Designing a minibinder for Clostridium cytochrome b5

The target is cytochrome b5 from Clostridium, with this sequence: MDKKSFLEERYCEINKLKNMLQTYPKEYCSTIIKVMESVCEDITSYLNKGKSKKDKKMRSTDNVFTKEQLSEYDGQNRNKIYIAVDGIVYDVTDKDTWSGGRHYGVAAGKDLTNYFNNCHKNQRDILNKLEIVGRLVD

The starting binder is: GEDEEEALEEIMEEFLLITIINTADVAEELFEEILNDDDDDDDDEIEEAFLSFLKKLMAFLKQYLALRRSRILRRAFRRRARRRRR

Predicted structure:
Amino acid sequence: MDKKSFLEERYCEINKLKNMLQTYPKEYCSTIIKVMESVCEDITSYLNKGKSKKDKKMRSTDNVFTKEQLSEYDGQNRNKIYIAVDGIVYDVTDKDTWSGGRHYGVAAGKDLTNYFNNCHKNQRDILNKLEIVGRLVD
Amino acid sequence: GEDEEEALEEIMEEFLLITIINTADVAEELFEEILNDDDDDDDDEIEEAFLSFLKKLMAFLKQYLALRRSRILRRAFRRRARRRRR
């Protein structure tokens, strides 16, 4: 990925996260800030490497999931259980309330943004306690 | 007393959020200059300034997370019933 494309994509993510900090309820702020830190680290690492040796960028596109990839993490196809909310993918594998890939009838491996944004559900503290594994595209 | 301390911490969280947004705005301006394709004898200076603001932004992000962690630990403070200072 060339330098301009990388930087444009990463800073687009920063602006999205900045807007989320201003519009989302405060209980989401810790989660949003963890993702912002990760994106800032990626940018800093990229620019620092550009000054010296950086071959073999073993950079997998790793932290990026399509909806189809996310669907594999539903507790049935893989040992890991993931959900996505507002473009952020979380690992809920170790949460007993998500055992079997379900949480009060809601299936994992999906973009649950509408479920959480209807917001009268129990989403608030759960996201703050989860490990972030990546971002959802599409 | 302790209600006042919690109110101060809430104000500190709000201040950190505002500071994070403002720092990101400054970094955005520098980022746009990097995309403005000057050939670049200035490029190192602009990139260095951008990196400096990213480091500031990351420091504020870490401060916010540390404050949240500290508040969580204080709530767990009562679970140290076996620990008494005398």
């Amino acid at each position: 990925m060339d330098k301009k494309s990388f930087l444009e994509e990463r800073y687009c993510e920063i602006n999205k996260l900045k807007n989320m900090l201003q519009t989302y309820p405060k209980e989401y702020c810790s989660t949003i800030i963890k993702v912002m830190e990760s994106v800032c680290e990626d940018i800093t690492s990229y620019l620092n490497k550009g000054k010296s040796k950086k071959d073999k960028k073993m950079r997998s596109t790793d932290n990026v999931f399509t909806k189809e990839q996310l669907s594999e993490y539903d507790g049935q196809n893989r040992n890991k259980i993931y959900i996505a909310v507002d473009g952020i993918v979380y690992d809920v594998t170790d949460k007993d309330t998500w055992s079997g890939g379900r949480h009060y009838g809601v299936a994992a491996g999906k973009d649950l943004t509408n479920y959480f944004n209807n917001c009268h559900k129990n989403q608030r503290d759960i996201l703050n306690k989860l490990e972030i594994v990546g971002r959802l595209v599409d | 007393g302790e209600d006042e301390e919690e109110a101060l911490e809430e104000i500190m969280e709000e201040f950190l959020l505002i500071t994070i947004i403002n720092t990101a705005d400054v970094a955005e301006e520098l980022f746009e200059e990097i995309l403005n394709d000057d050939d670049d004898d200035d490029d190192d200076e602009i990139e260095e300034a951008f990196l400096s603001f990213l480091k500031k932004l990351m420091a504020f992000l870490k401060q916010y997370l540390a404050l949240r962690r500290s508040r969580i630990l204080r709530r767990a403070f009562r679970r140290r019933a076996r620990r008494r200072r005398r």

None of these binders has been made or tested, so every structure and binding effect here is a prediction.

How does predicted binding respond to L35I? It improves. Position 35, in the binder's first helix, rests against target K4 and E8 with either side chain, while binder D37 gains a backbone hydrogen bond to target K4. Isoleucine branches closer to the backbone and may seat this end of the helix better, though the contacts give no firm explanation. This mutant becomes the incumbent, the design against which replacements are judged.

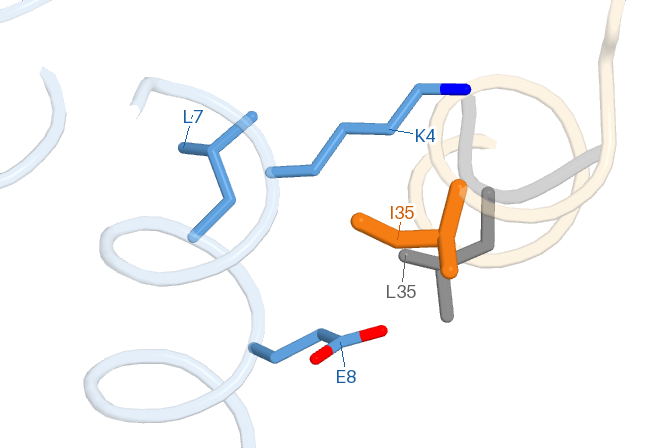
L35I beside target K4, L7 and E8, with the old binder overlaid on the new pose; old side chains are gray, new ones orange and target residues blue. The close-ups each come from a single predicted structure, whose polar contacts are dashed; only those that persist from model to model count as bonds in the text.

In the model, do A24P and I35A tighten or loosen the complex? They loosen it. In the first helix, proline keeps position 24's backbone hydrogen bond to target Y11 and adds contact with target I14. But A35 hardly reaches target K4, and binder E28 loses its polar links to target N15 and K18. Proline may strain the helix, or alanine may be too small; the pair is dropped.

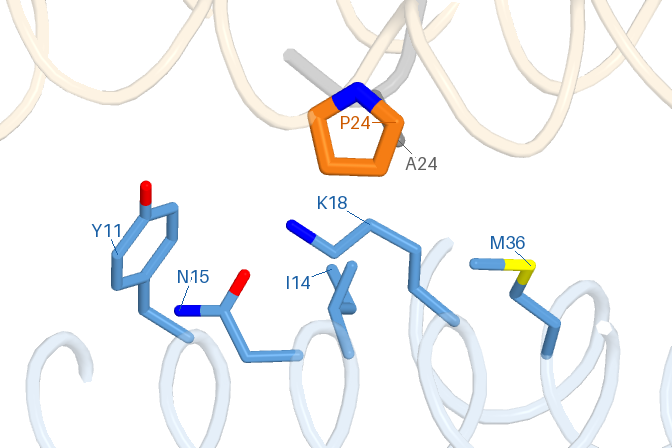
A24P among target Y11, I14, N15, K18 and M36.

Is the L61Y mutant predicted to bind more strongly than the incumbent, or more weakly? Far more weakly. L61, in the binder's second helix, lies against target I33, M36 and E37, and with tyrosine there the model cannot place the binder reliably. A snug, largely nonpolar site probably cannot accommodate the ring and its hydroxyl. Leucine stays.

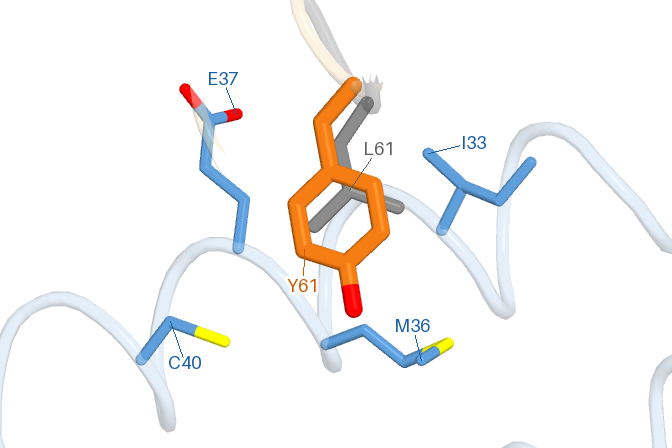
L61Y overlaid on the earlier design's pose, with target I33, M36, E37 and C40.

What do I35R, L61Q and R80A do to predicted affinity? They lower it sharply. Again no trustworthy pose emerges. Binder R80 had no lasting target contact, so suspicion falls on the other two: arginine brings positive charge near target K4, and glutamine puts a polar group against target I33 and M36. The blame cannot be divided, and all three are discarded.

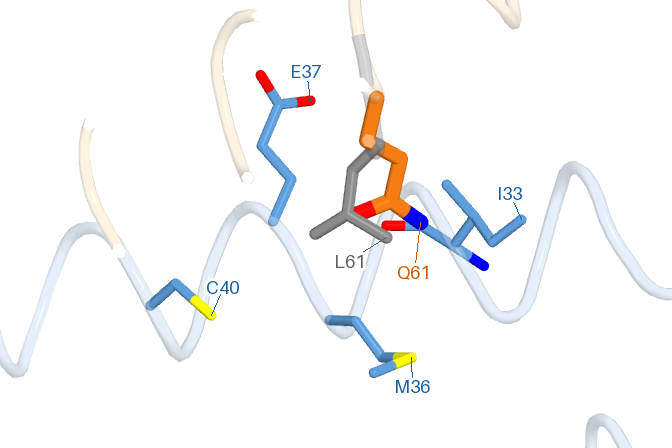
L61Q overlaid on the earlier design's pose, with target I33, M36, E37 and C40.

Does E14D hurt modelled binding? No, it is essentially unchanged. In the incumbent's first helix, E14 only grazes target K26, whereas aspartate forms a salt bridge with it. Such a pairing at the edge of the interface may gain little over contact with water. E14 remains.

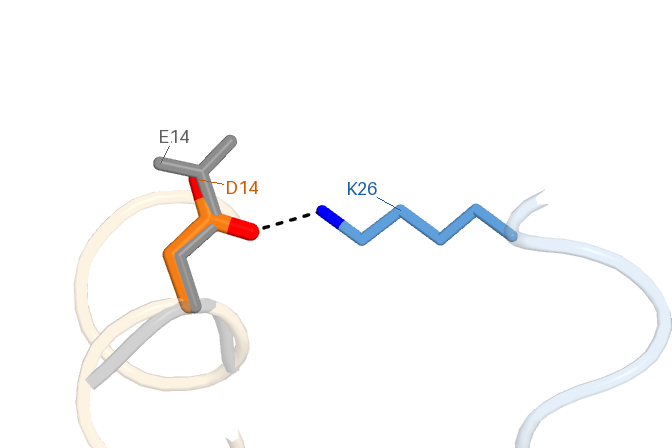
E14D near target K26, with the old binder overlaid on the new pose.

Could you tell me whether F50L and R68L improve predicted affinity? No, it drops. Both lie in the second helix. F50 spans target Y11, I43 and L47, but leucine reaches only L47. Position 68 goes from brushing target S30 to brushing target C29 and I33. Losing the ring's broad coverage is the likelier cause, although a salt bridge from binder E10 to target K26 also disappears. Neither replacement is kept.

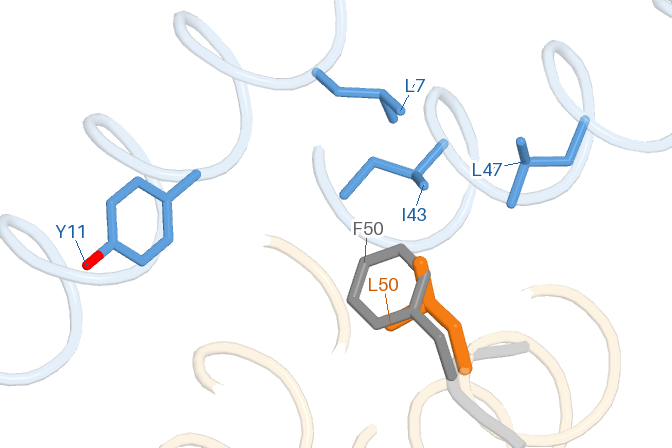
F50L with target L7, Y11, I43 and L47.

How does I21W fare in predicted binding? It impairs it. Like isoleucine, tryptophan at this first-helix position lies against target K18 and Q22, and it even adds a hydrogen bond to the K18 backbone. At the other end of the site, binder D37 loses its bond to target K4. The bulky ring may disturb how the helix sits, but the local contacts do not explain the decline. I21 stays.

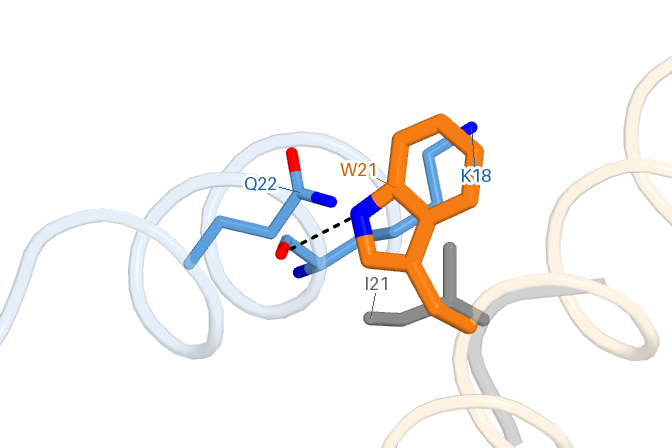
I21W against target K18 and Q22.

Do E28L and R68Q tighten or loosen the computed complex? They tighten it. E28, in the first helix, had hydrogen bonds with target Y11 and N15 and a salt bridge with target K18. Leucine gives these up and nestles against target Y11, I14 and N15, while position 68 still only skims target S30. Covering the nonpolar Y11 and I14 surface plausibly outweighs the lost polar bonds, though R68Q may contribute. Both replacements enter the incumbent.

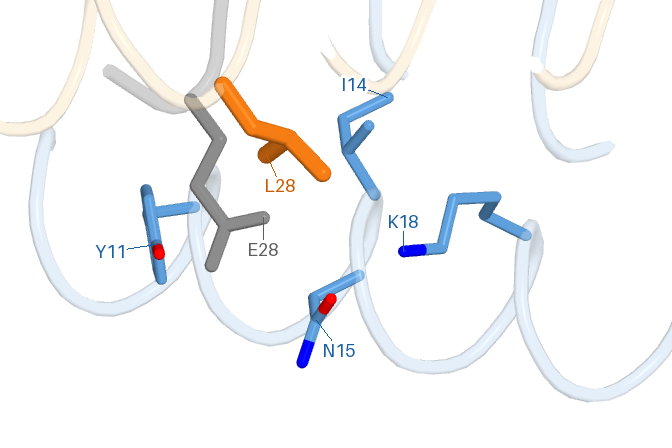
E28L among target Y11, I14, N15 and K18.

Is the mutant with A24T and K62R a stronger or weaker binder in the model? Neither; it binds equivalently. Threonine touches target K18 as alanine did. In the second helix, arginine keeps lysine's salt bridge to target E37 and adds one to target E41, but binder I21 and D25 lose some contact with target K18. The changes may offset each other or simply be minor. The incumbent stands.

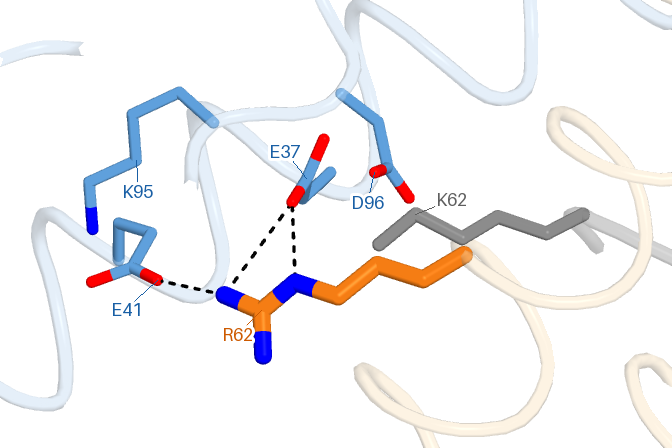
K62R with target E37, E41, K95 and D96.

What happens to expected affinity with D25Q and F31H? It falls. In the first helix, position 25 trades its salt bridge with target K18 for a hydrogen bond. F31 covered target L7, R10, Y11 and I43, while the smaller, more polar histidine meets only L7 and Y11. Either the lost charge pair or the added polarity could be responsible, and both replacements are rejected.

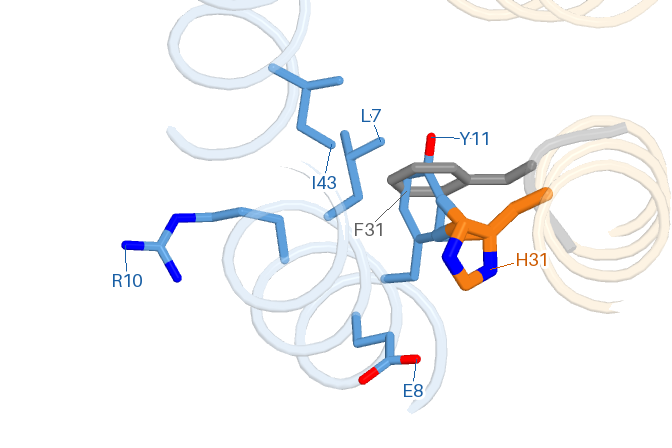
F31H with target L7, E8, R10, Y11 and I43.

Does E4A harm predicted binding? No, it stays about level. Near the start of the binder's first helix, neither glutamate nor alanine keeps any contact with the target, which probably explains the indifference. The replacement is not adopted.

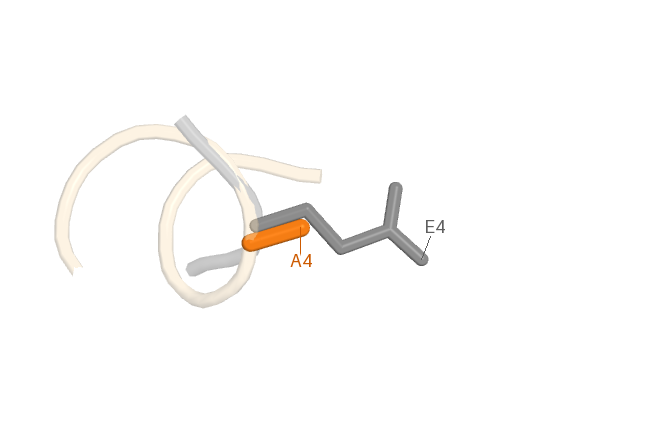
E4A with the old binder overlaid on the new pose and no target residue near enough to draw.

Would you say L16I, A24T and E48D improve modelled affinity? No, it is steady. Binder position 16 stays clear of the target, and T24 again touches target K18. In the second helix, D48 makes a salt bridge to target K51 that glutamate did not. Once more an added peripheral charge pair comes without a net gain, and the incumbent is retained.

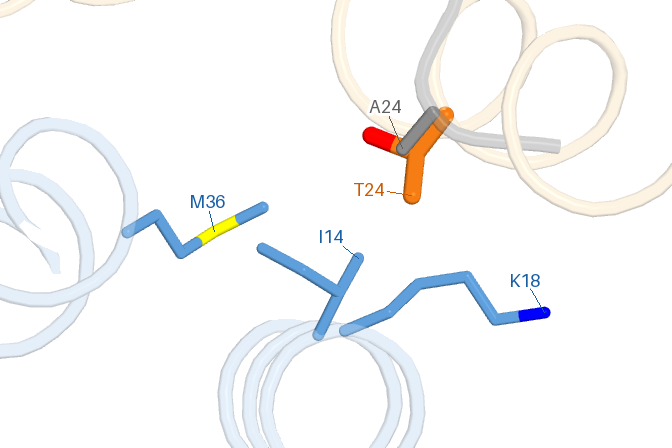
A24T near target I14, K18 and M36.

How would you characterise predicted binding with I35V and D44N? Much the same. In the incumbent, binder I35 reaches target K4, L7, E8 and Y11, and the shorter valine keeps L7 and E8. Position 44, in the second helix, is out of contact either way. A smaller branched hydrophobe apparently suffices at 35, but the mutant is not carried forward.

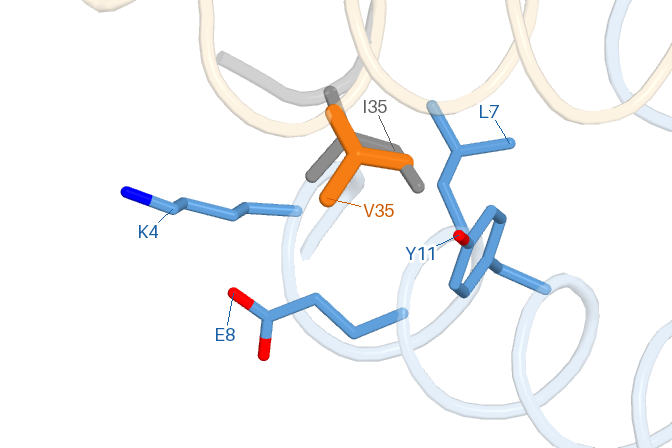
I35V with target K4, L7, E8 and Y11.

In the model, do L28F, F31L and E47R tighten or loosen the complex? Neither, to any clear degree. F28 keeps target Y11 and I14 and reaches target I43, which position 31 gives up on becoming leucine, so the neighbours may compensate for each other. In the second helix, E47 lay against target L47, whereas arginine sits near the like-charged target K3 and could mask a gain. The incumbent holds.

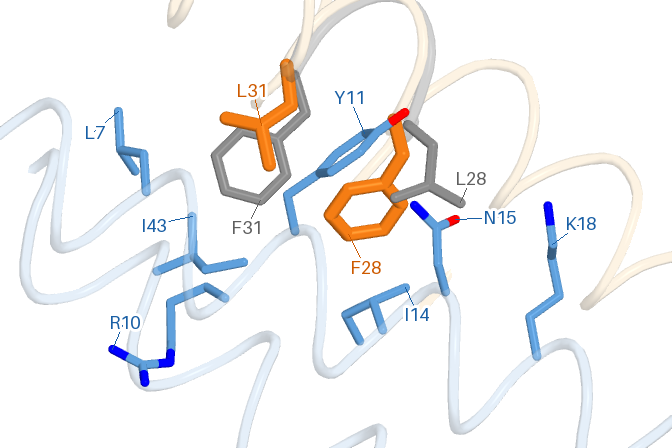
L28F and F31L among target L7, R10, Y11, I14, N15, K18 and I43.

Which better describes the L28N mutant, stronger or weaker in predicted binding? Weaker. Asparagine is close to leucine in size but polar, and it keeps only target Y11, losing I14 and N15. Binder F31 also slips off target R10 and I43. This lone replacement supports the idea that position 28 needs a nonpolar side chain. L28 stays.

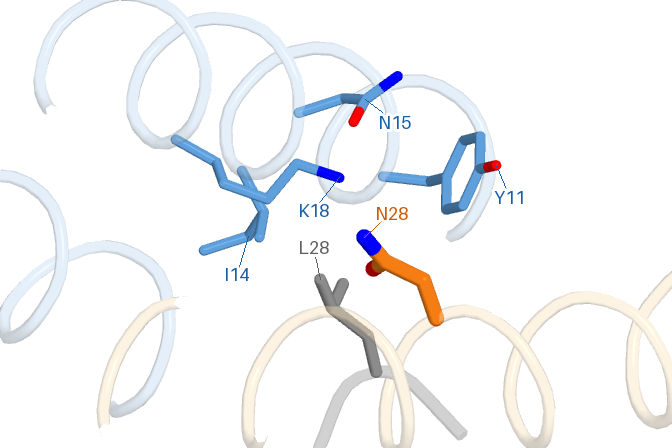
L28N with target Y11, I14, N15 and K18.

What does L28M do to computed affinity? Nothing meaningful. Methionine covers target Y11, I14 and N15 just as leucine does, suggesting that nonpolar character matters more here than exact shape. Leucine is retained.

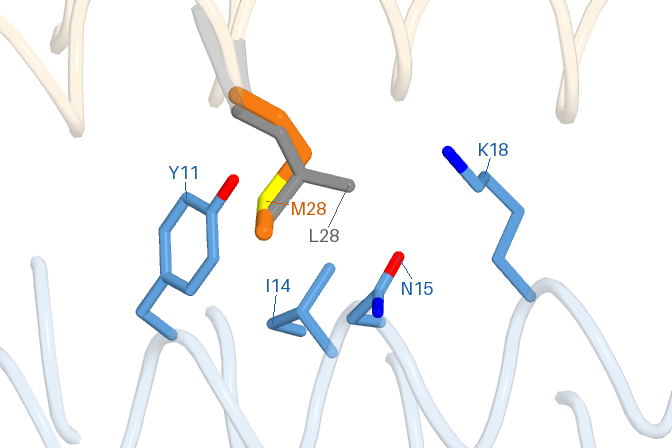
L28M with target Y11, I14, N15 and K18.

Does I21T hurt binding in the model? No, it is about the same. Threonine still rests on target K18 and Q22, though it no longer reaches target L21. This fairly polar spot seems to accept a compact branched residue more readily than tryptophan. The incumbent keeps isoleucine.

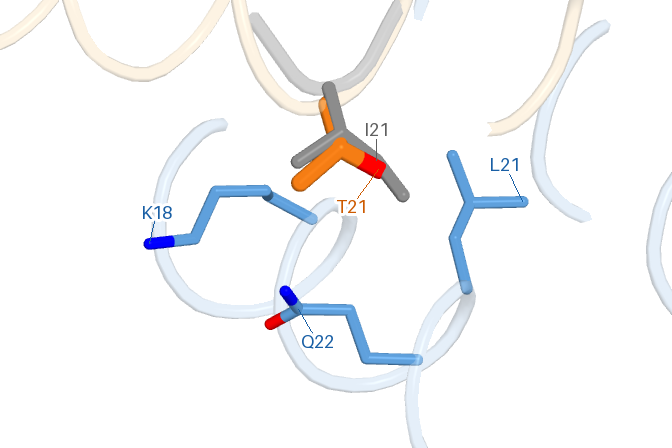
I21T with target K18, L21 and Q22.

Could you say whether F31M, E32L and D37V improve predicted affinity? Yes, it improves. M31 keeps target L7 and Y11 but gives up R10 and I43. Next along the helix, L32 settles against target Y11, which glutamate scarcely met, and binder I34 gains contact with target L7. Position 37, in the binder's loop, has no stable contact before or after. More nonpolar cover around target L7 and Y11 is a plausible reason, but no single replacement can be credited. All three join the incumbent.

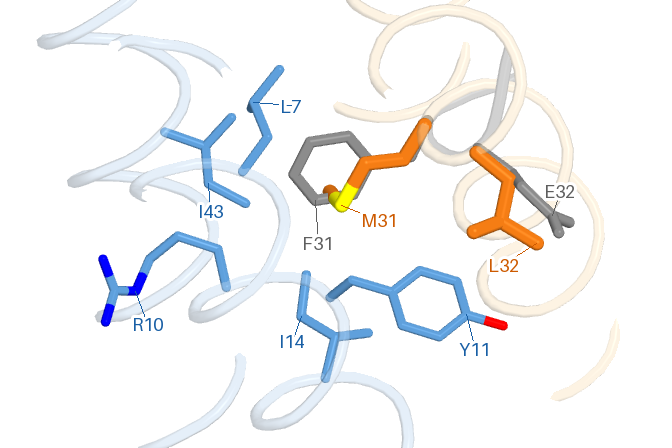
F31M and E32L with target L7, R10, Y11, I14 and I43.

How does predicted binding respond to D25Q and M31Q? It is impaired. Q31 loses target Y11 and only just reaches target L7. Q25 gives up the salt bridge to target K18, instead hydrogen bonding to target N15 and K18 and touching Y11 and I14, and the whole binder shifts. Like the F31H mutant, this one combines D25Q with a polar residue at 31, so the two suspects remain inseparable. Neither is kept.

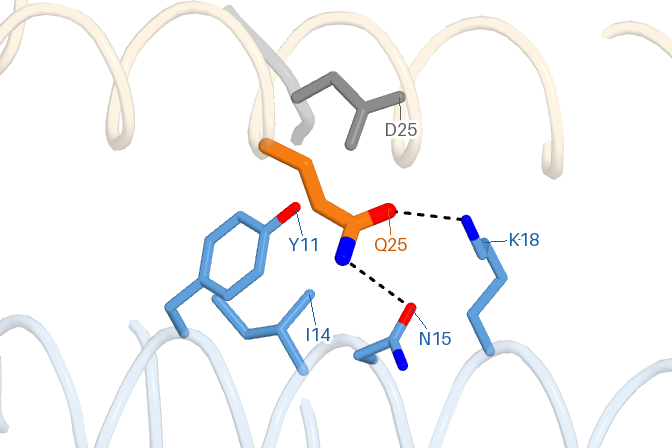
D25Q with target Y11, I14, N15 and K18, the old binder overlaid on the new pose.

The best design overall carries E28L, F31M, E32L, L35I, D37V and R68Q. It is predicted to bind far better than the start, with a confidently modelled interface: GEDEEEALEEIMEEFLLITIINTADVALELMLEIINVDDDDDDDEIEEAFLSFLKKLMAFLKQYLALQRSRILRRAFRRRARRRRR

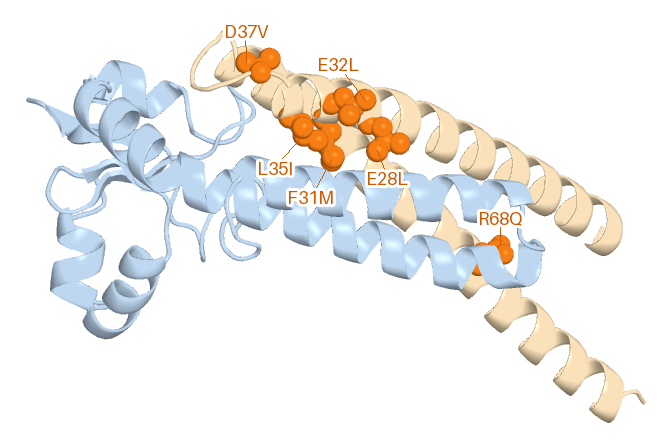
The whole final complex, with the target pale blue, the binder pale orange and side chains that differ from the start as orange spheres.

What, then, does this target want from a binder? The predictions favor nonpolar side chains from the first helix over target L7, Y11 and I14: leucine or methionine at binder 28, hydrophobes at 31 and probably 32, and isoleucine or valine at 35. The second helix lays F50, L51, L54, L57, M58, L61, Y64 and L65 along the target from L47 to C29. Of these only 50 and 61 were varied, and the predictions favor keeping phenylalanine and leucine there.

Around this core, binder acids pair with target K3, K18 and K26, and D25 seems worth preserving, though extra salt bridges bring no clear predicted gain. The model argues against tryptophan at 21, asparagine at 28 and tyrosine at 61. On the less certain evidence of combined replacements, it also disfavors proline at 24, alanine or arginine at 35, and polar side chains at 31 or 61.